# Mutating a nanobody against a RidA family protein

The target, a RidA family protein from Euryarchaeota: MKKVLKTTNAPAPVGPYAQGVVAGDFVFVSGQIPVMKTGELVLNDIEKATDVVLDNIEAILKEENLSLQDIIKSEVYLKDLGNFEKFNKIYEKRFSFDIKPSRVTVEVSKLPKNSDIEISCIAYKNKK

The starting binder, a nanobody (VHH) of 120 residues: EVQLVESGGGVVQPGGSLRLSCAASGFNFYSYWMSWVRQAPGKGPEWVSSISSGGSIALYADSVKGRFTISRDNSKNTLYLQMNSLRPEDTALYYCAKELGPRRGEFDYSSQGTLVTVSS

This is the structural model for those sequences.
């Protein structure tokens, strides 16, 4: 059974997609860009942008009582791979768990709203 | 072992200010939303404010919005609550809490709290 996730604590979708979808034991979170709840976009500060993106993902996951610990796959899109080490410093701190998600990181030509980073992910519901 | 230690409470007059602190240890502070919850004498716990793990999302109860500011310093594992324009109805024991889930109201109350008394 599929279920749509929705929270006002993360940016609303601006197109034909859900913030996230639950399908069985899996939760799929749409790509998040570093837009704050206020509508402000964080540019030219990849460390803050990474925190904002991960906070948005976390807010969506909280609708299923999940956290970043429940992520099994993360897909990271960077405008500039020159930012990789600064991005990774924050990512590493936020994913300081025994089992970390699988990850892909790539450089892209452009992201929505000319963002510096976008992350999507898949989470797994531990049946507790 | 999760430990949360609150400080900064005291006695103030109406209109006064206090800054509460919460020192956290025994868990990865940067991985959890943190909250302030208060309990007035003879009443049940009341959620006051929450802040996201990275600090970019702050939520407030209507009764404190505009007067209180939640913040965190992830490099110091410390949560803060700046309380301005205090009122007698803000008198309570204030706890910081590691959030377990947003919709169930489940909080880890493994702390003693800090007492705030607002009276003339």
């Amino acid at each position: 059974m599929k279920k749509v996730l929705k929270t006002t604590n993360a940016p609303a979708p601006v197109g034909p997609y859900a913030q996230g979808v639950v399908a069985g034991d899996f939760v799929f979170v749409s790509g998040q860009i570093p837009v704050m709840k206020t509508g402000e976009l964080v540019l030219n500060d990849i460390e803050k942008a990474t925190d904002v993106v991960l906070d948005n993902i976390e807010a969506i996951l909280k609708e299923e009582n999940l956290s970043l610990q429940d992520i099994i796959k993360s897909e990271v899109y960077l405008k500039d791979l020159g930012n990789f080490e600064k991005f990774n410093k924050i990512y590493e701190k936020r994913f300081s768990f025994d089992i970390k998600p699988s990850r892909v990181t790539v450089e892209v030509s452009k992201l929505p709203k000319n963002s510096d980073i976008e992350i999507s992910c898949i989470a797994y519901k531990n049946k507790k | 072992e999760v430990q949360l230690v609150e400080s900064g409470g005291g006695v103030v007059q109406p209109g006064g200010s206090l800054r509460l602190s919460c020192a956290a240890s025994g868990f990865n502070f940067y991985s959890y939303w943190m909250s302030w919850v208060r309990q007035a004498p003879g009443k049940g716990p009341e959620w006051v404010s929450s802040i996201s793990s990275g600090g970019s999302i702050a939520l407030y109860a209507d009764s404190v919005k505009g007067r209180f500011t939640i913040s965190r310093d992830n490099s110091k594992n410390t949560l803060y609550l700046q309380m301005n324009s205090l009122r007698p109805e803000d008198t309570a024991l204030y706890y910081c809490a590691k959030e377990l889930g947003p919709r169930r109201g489940e909080f880890d109350y493994s702390s003693q709290g800090t007492l705030v008394t607002v009276s003339s």

None of these nanobodies was made or assayed; all structures and binding effects were computed. Residues are numbered sequentially along each chain, without an antibody numbering scheme.

The site was largely helical and rich in charge. Binder S52, G54, G55 and S56 formed hydrogen bonds around target D55. Binder Y30 hydrogen-bonded to target D51, as did W33 and S53 to target E58. Salt bridges joined binder E99 to target K62 and binder R103 to target E63, while binder I57 and L59 lay against target N9.

Each round mutated the incumbent, the best design up to that point.

## Round 1: G54->I + S56->N

G54->I + S56->N was predicted to be strongly deleterious. Both original residues had hydrogen-bonded to target D55 through the backbone, and S56 also used its hydroxyl. The mutant could not be placed reliably on the target. Larger side chains may have distorted this closely fitted loop, but neither mutation could be blamed alone.

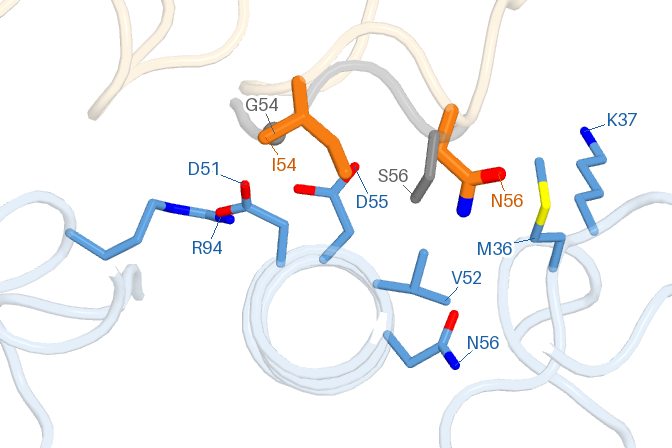
G54->I + S56->N near target V52, D55 and N56, with old side chains in gray, new ones in orange and target residues in blue. Here and below, any dashes link polar atoms that lie close in one sampled model; the discussion ignores those that don't recur across predictions.

## Round 2: Y30->R

The prediction for Y30->R was deleterious. Tyrosine had hydrogen-bonded to target D51 while resting against target K93 and R94. Arginine made a salt bridge with that aspartate but brought its positive charge close to target K93. Repulsion, together with loss of the ring, probably outweighed the new ion pair.

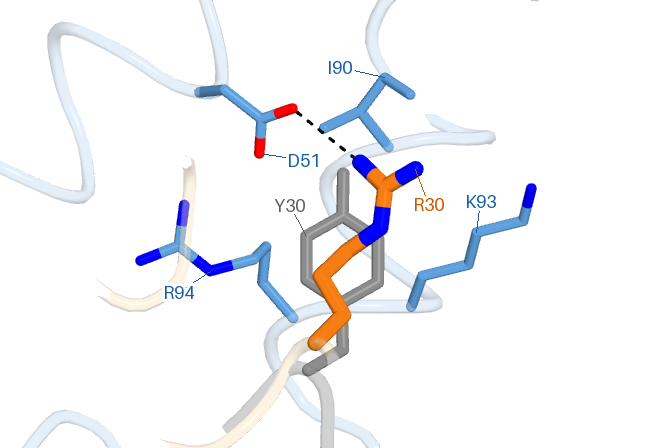
Y30->R among target D51, I90, K93 and R94.

## Round 3: S52->H

S52->H carried a large predicted penalty. Serine had fitted against target D55 and hydrogen-bonded to it, whereas the mutant yielded no trustworthy binding geometry. Histidine can also donate a hydrogen bond, so the likely difficulty was fitting a ring into the space of a hydroxyl.

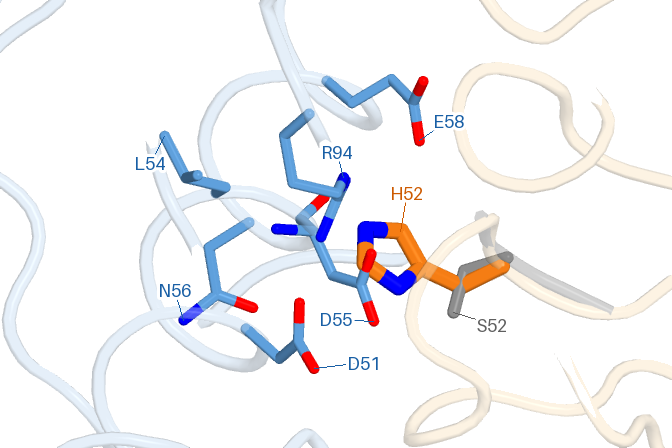
S52->H overlaid on the earlier design's pose, near target D55, N56 and E58.

## Round 4: W33->H + P102->Y

Together, W33->H + P102->Y were predicted to be deleterious. Histidine preserved tryptophan's hydrogen bond to target E58 and its contact with target K62. Tyrosine settled against target N65, which proline had only grazed. These contacts did not explain the decline.

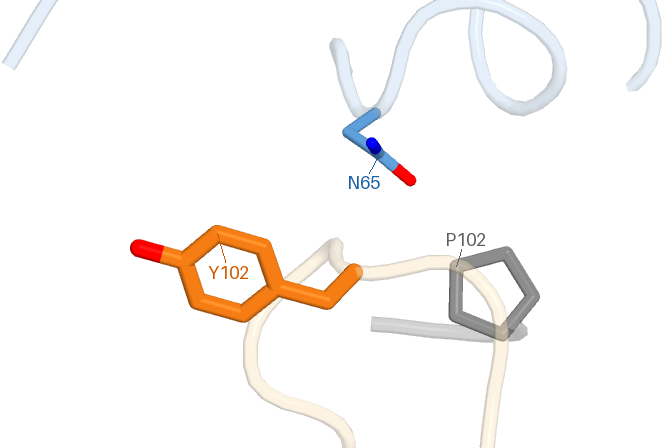
P102->Y beside target N65, with the old binder superimposed on the new pose.

## Round 5: N28->D + Y32->I + I57->F

N28->D + Y32->I + I57->F was also computed to be deleterious, leaving the starting design as the incumbent. D28 gained a hydrogen bond to target S96, and position 32 had no persistent contact in either form. F57 stayed against target N9 but traded target D55 for K37, while binder L59 lost its contact with target N9. That rearrangement may have been costly, although the mutations were not separated.

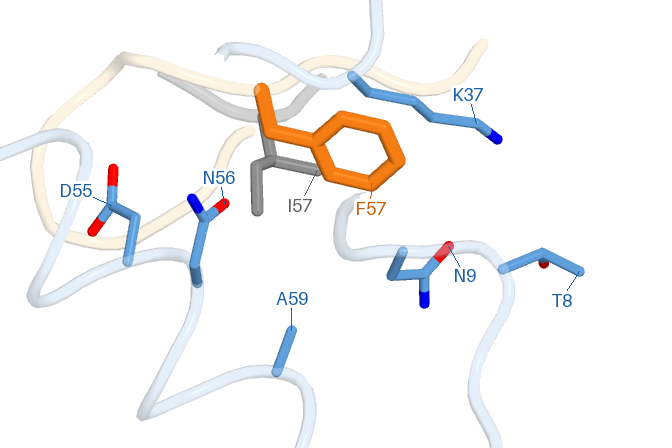
I57->F near target N9, K37 and D55.

## Round 6: S31->R + P102->G

S31->R + P102->G was predicted to be beneficial, and both mutations entered the incumbent. Serine had scarcely reached the target, but arginine hydrogen-bonded to the backbone and side chain of target S96 and lay against target F97. Binder N28 also gained a hydrogen bond to target S96. G102, like proline before it, only skimmed the surface around target N65. The new contacts clustered near position 31, but that alone did not establish which mutation helped.

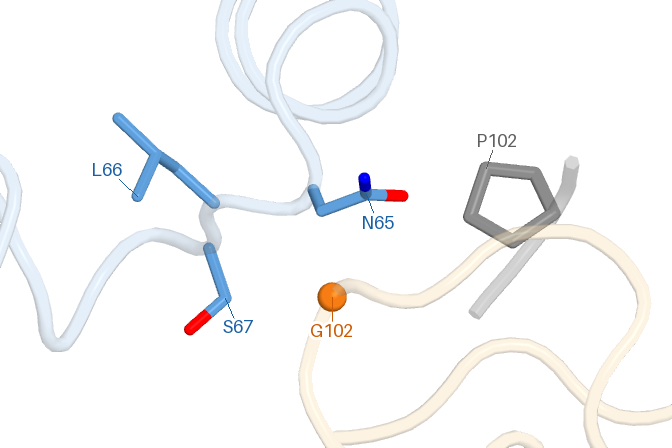
P102->G near target N65, L66 and S67, with the old binder superimposed on the new pose.

## Round 7: R31->S

The reversion R31->S was predicted to be neutral, so the incumbent kept R31. Serine gave up the hydrogen bonds to target S96, while binder R104 came into contact with target E63. Because arginine was dispensable, P102->G probably supplied most of the previous gain, perhaps by freeing the loop from proline's restricted backbone.

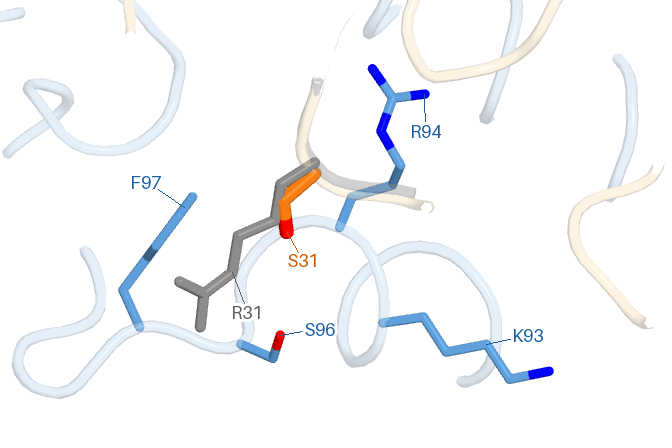
R31->S beside target K93, R94, S96 and F97.

## Round 8: R31->Y + S53->N

For R31->Y + S53->N, the predicted effect was severely deleterious. In the incumbent, R31 had hydrogen-bonded to target S96 and S53 to target E58; the mutant's placement was too uncertain to assign contacts. Asparagine may have crowded the loop of small residues, but a poor fit for tyrosine was also possible.

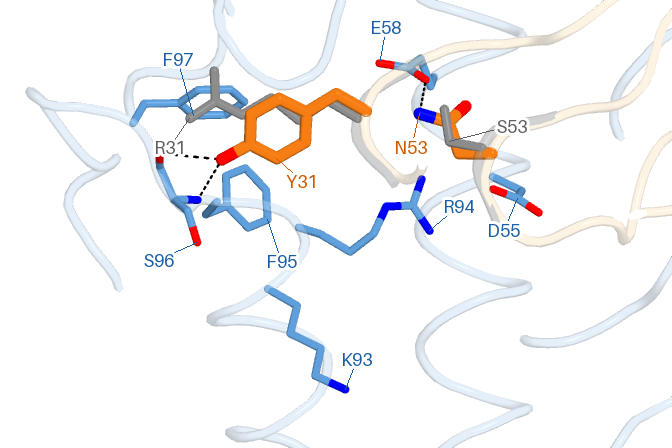
R31->Y + S53->N near target D55, E58, S96 and F97.

## Round 9: G101->L

G101->L gave a predicted benefit and was carried forward. Glycine had made no lasting contact, and leucine only brushed target S67, Q69 and F97. Such light contacts explained little, though leucine may have covered some exposed surface or steadied the loop.

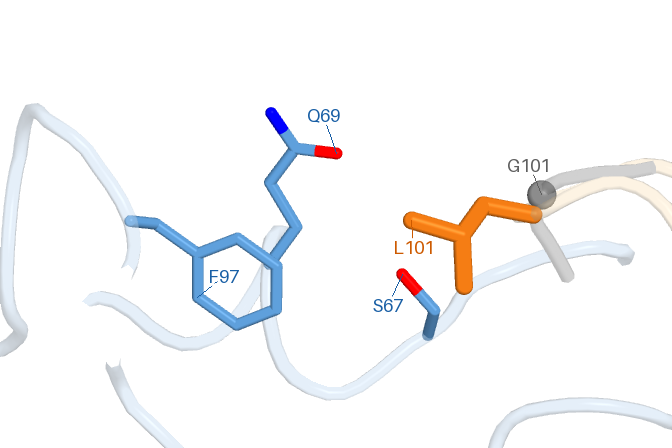
G101->L facing target S67, Q69 and F97.

## Round 10: W33->F

W33->F was predicted to be deleterious. Tryptophan had hydrogen-bonded to target E58 and spread across target A59 and K62. Phenylalanine touched target E58 and K62 but lost the hydrogen bond and the alanine contact. An aromatic ring alone was apparently insufficient without the indole's NH and breadth.

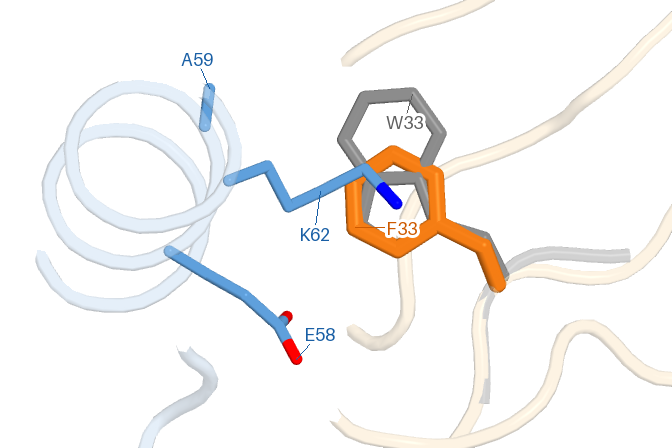
W33->F against target E58, A59 and K62.

## Round 11: W33->K

At the same position, W33->K was computed to be strongly deleterious. Lysine lay against target E58 without forming a salt bridge, and its charge sat near target K62. A new backbone hydrogen bond from binder S53 to target E58 did not compensate. As in round 2, replacing an aromatic residue with a cation beside a target lysine probably cost both packing and electrostatic fit.

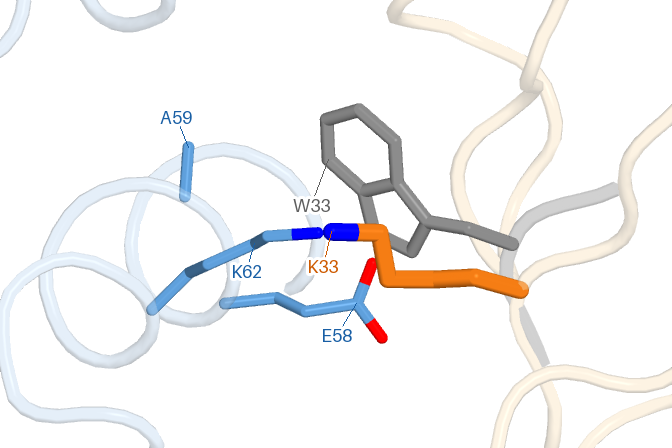
W33->K beside target E58, A59 and K62.

## Round 12: L100->K

L100->K was predicted to be beneficial and joined the incumbent. Neither residue engaged the target consistently, so the contacts offered no explanation. Lysine might have suited an exposed position better or shifted the loop's shape.

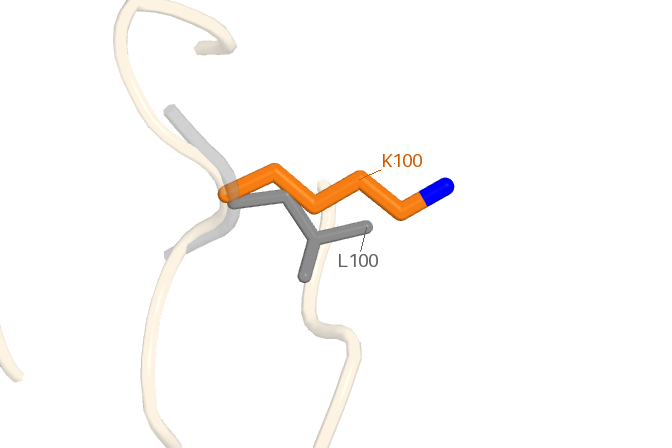
L100->K, with no target residue near enough to be drawn.

## Round 13: R103->K

The prediction for R103->K was neutral, and arginine stayed. By this stage R103 rested against target N65 and no longer made its original salt bridge with target E63. Lysine made only glancing contact with target K62 and N65, suggesting that arginine's packing contributed little.

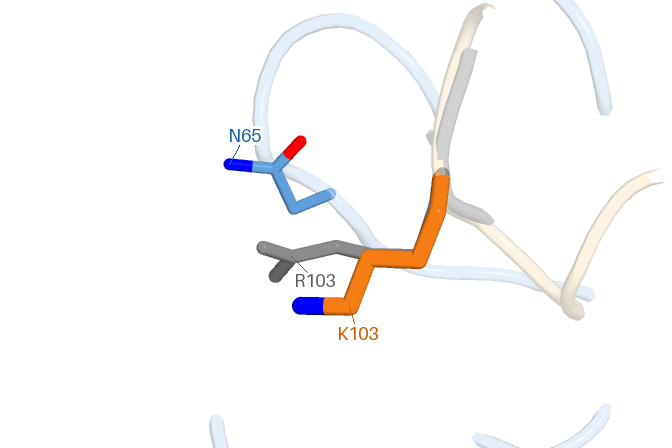
R103->K next to target N65.

## Round 14: R104->K

R104->K left predicted binding essentially unchanged and was not adopted. In the incumbent, R104 supplied the salt bridge to target E63. Lysine preserved it and added contact with target K62, so the charge seemed to matter more than the group carrying it.

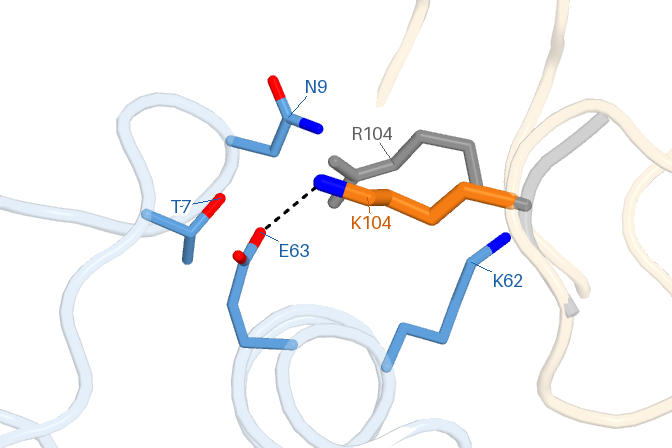
R104->K near target T7, N9, K62 and E63.

## Round 15: R103->K + R104->K

Combining R103->K + R104->K was likewise predicted to be neutral, and the incumbent stood. K103 loosened the contact with target N65, while K104 maintained the salt bridge to target E63. The pair reproduced the single mutations, with no sign of cooperation.

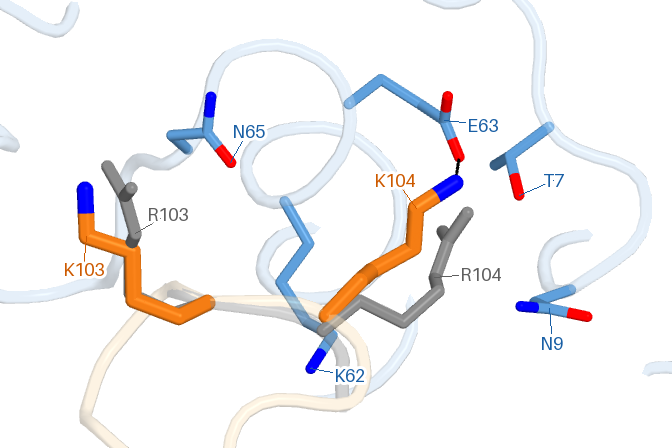
R103->K + R104->K near target K62, E63 and N65.

## Round 16: R31->H + R104->K + G105->R

R31->H + R104->K + G105->R was predicted to be beneficial and became the incumbent. Histidine replaced arginine's hydrogen bond to the backbone of target S96 with one to its side chain, and nestled against target S96 and F97. K104 kept the salt bridge to target E63, and binder R103 gained a backbone hydrogen bond to target K62. Position 105 had no stable target contact before or after. Since R104->K alone had been neutral, the gain presumably involved H31, R105 or the combination.

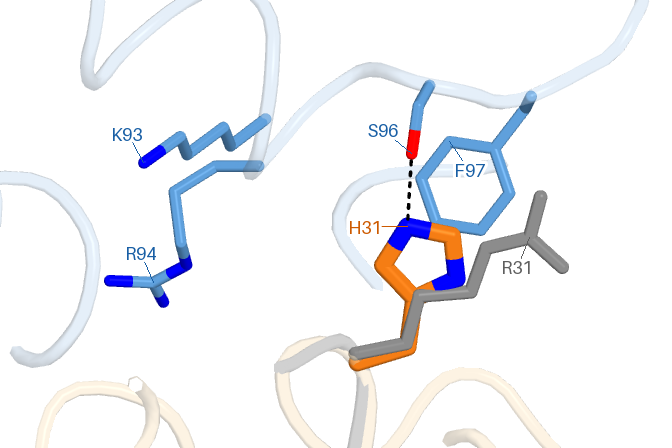
R31->H beside target K93, R94, S96 and F97.

## The final design

The best design overall carried S31->H + L100->K + G101->L + P102->G + R104->K + G105->R. It was predicted to bind far better than the start, and its interface was modelled with confidence.

Its sequence: EVQLVESGGGVVQPGGSLRLSCAASGFNFYHYWMSWVRQAPGKGPEWVSSISSGGSIALYADSVKGRFTISRDNSKNTLYLQMNSLRPEDTALYYCAKEKLGRKREFDYSSQGTLVTVSS

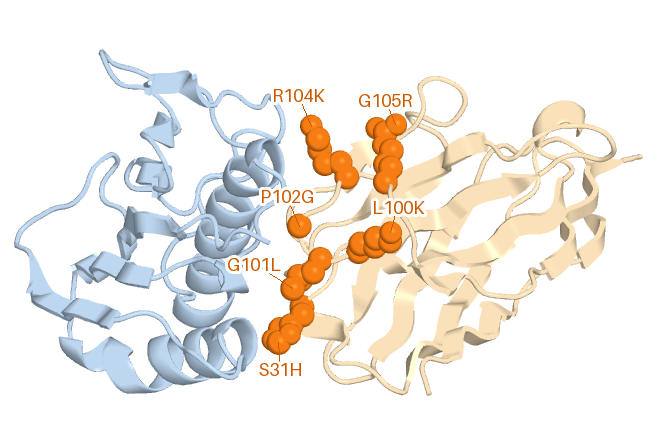
The final complex, with the target in pale blue, the binder in pale orange and side chains that differ from the start as orange spheres.

## What this target wanted from a binder

The predictions favored small residues at binder positions 52 to 56, where serine hydroxyls and backbone groups bonded to target D55 and E58. Every variant that enlarged a residue there fared far worse, although only S52->H was examined alone. They also favored aromatic hydrogen-bond donors: Y30 for target D51 and W33 for target E58. Positive replacements were disfavored at both, probably because target K93 and K62 stood beside those acids.

Complementary charges suited other positions, with binder E99 paired to target K62 and either lysine or arginine at 104 paired to target E63. Binder I57 and L59 covered target N9, while N28 and the more tolerant position 31 offered polar contacts to target S96.

Every accepted step included a mutation within binder positions 100 to 105, often with little direct contact. The predictions thus favored preserving the hydrogen-bonded core while adjusting this loop, with lysine at 100, leucine at 101 and glycine in place of proline at 102.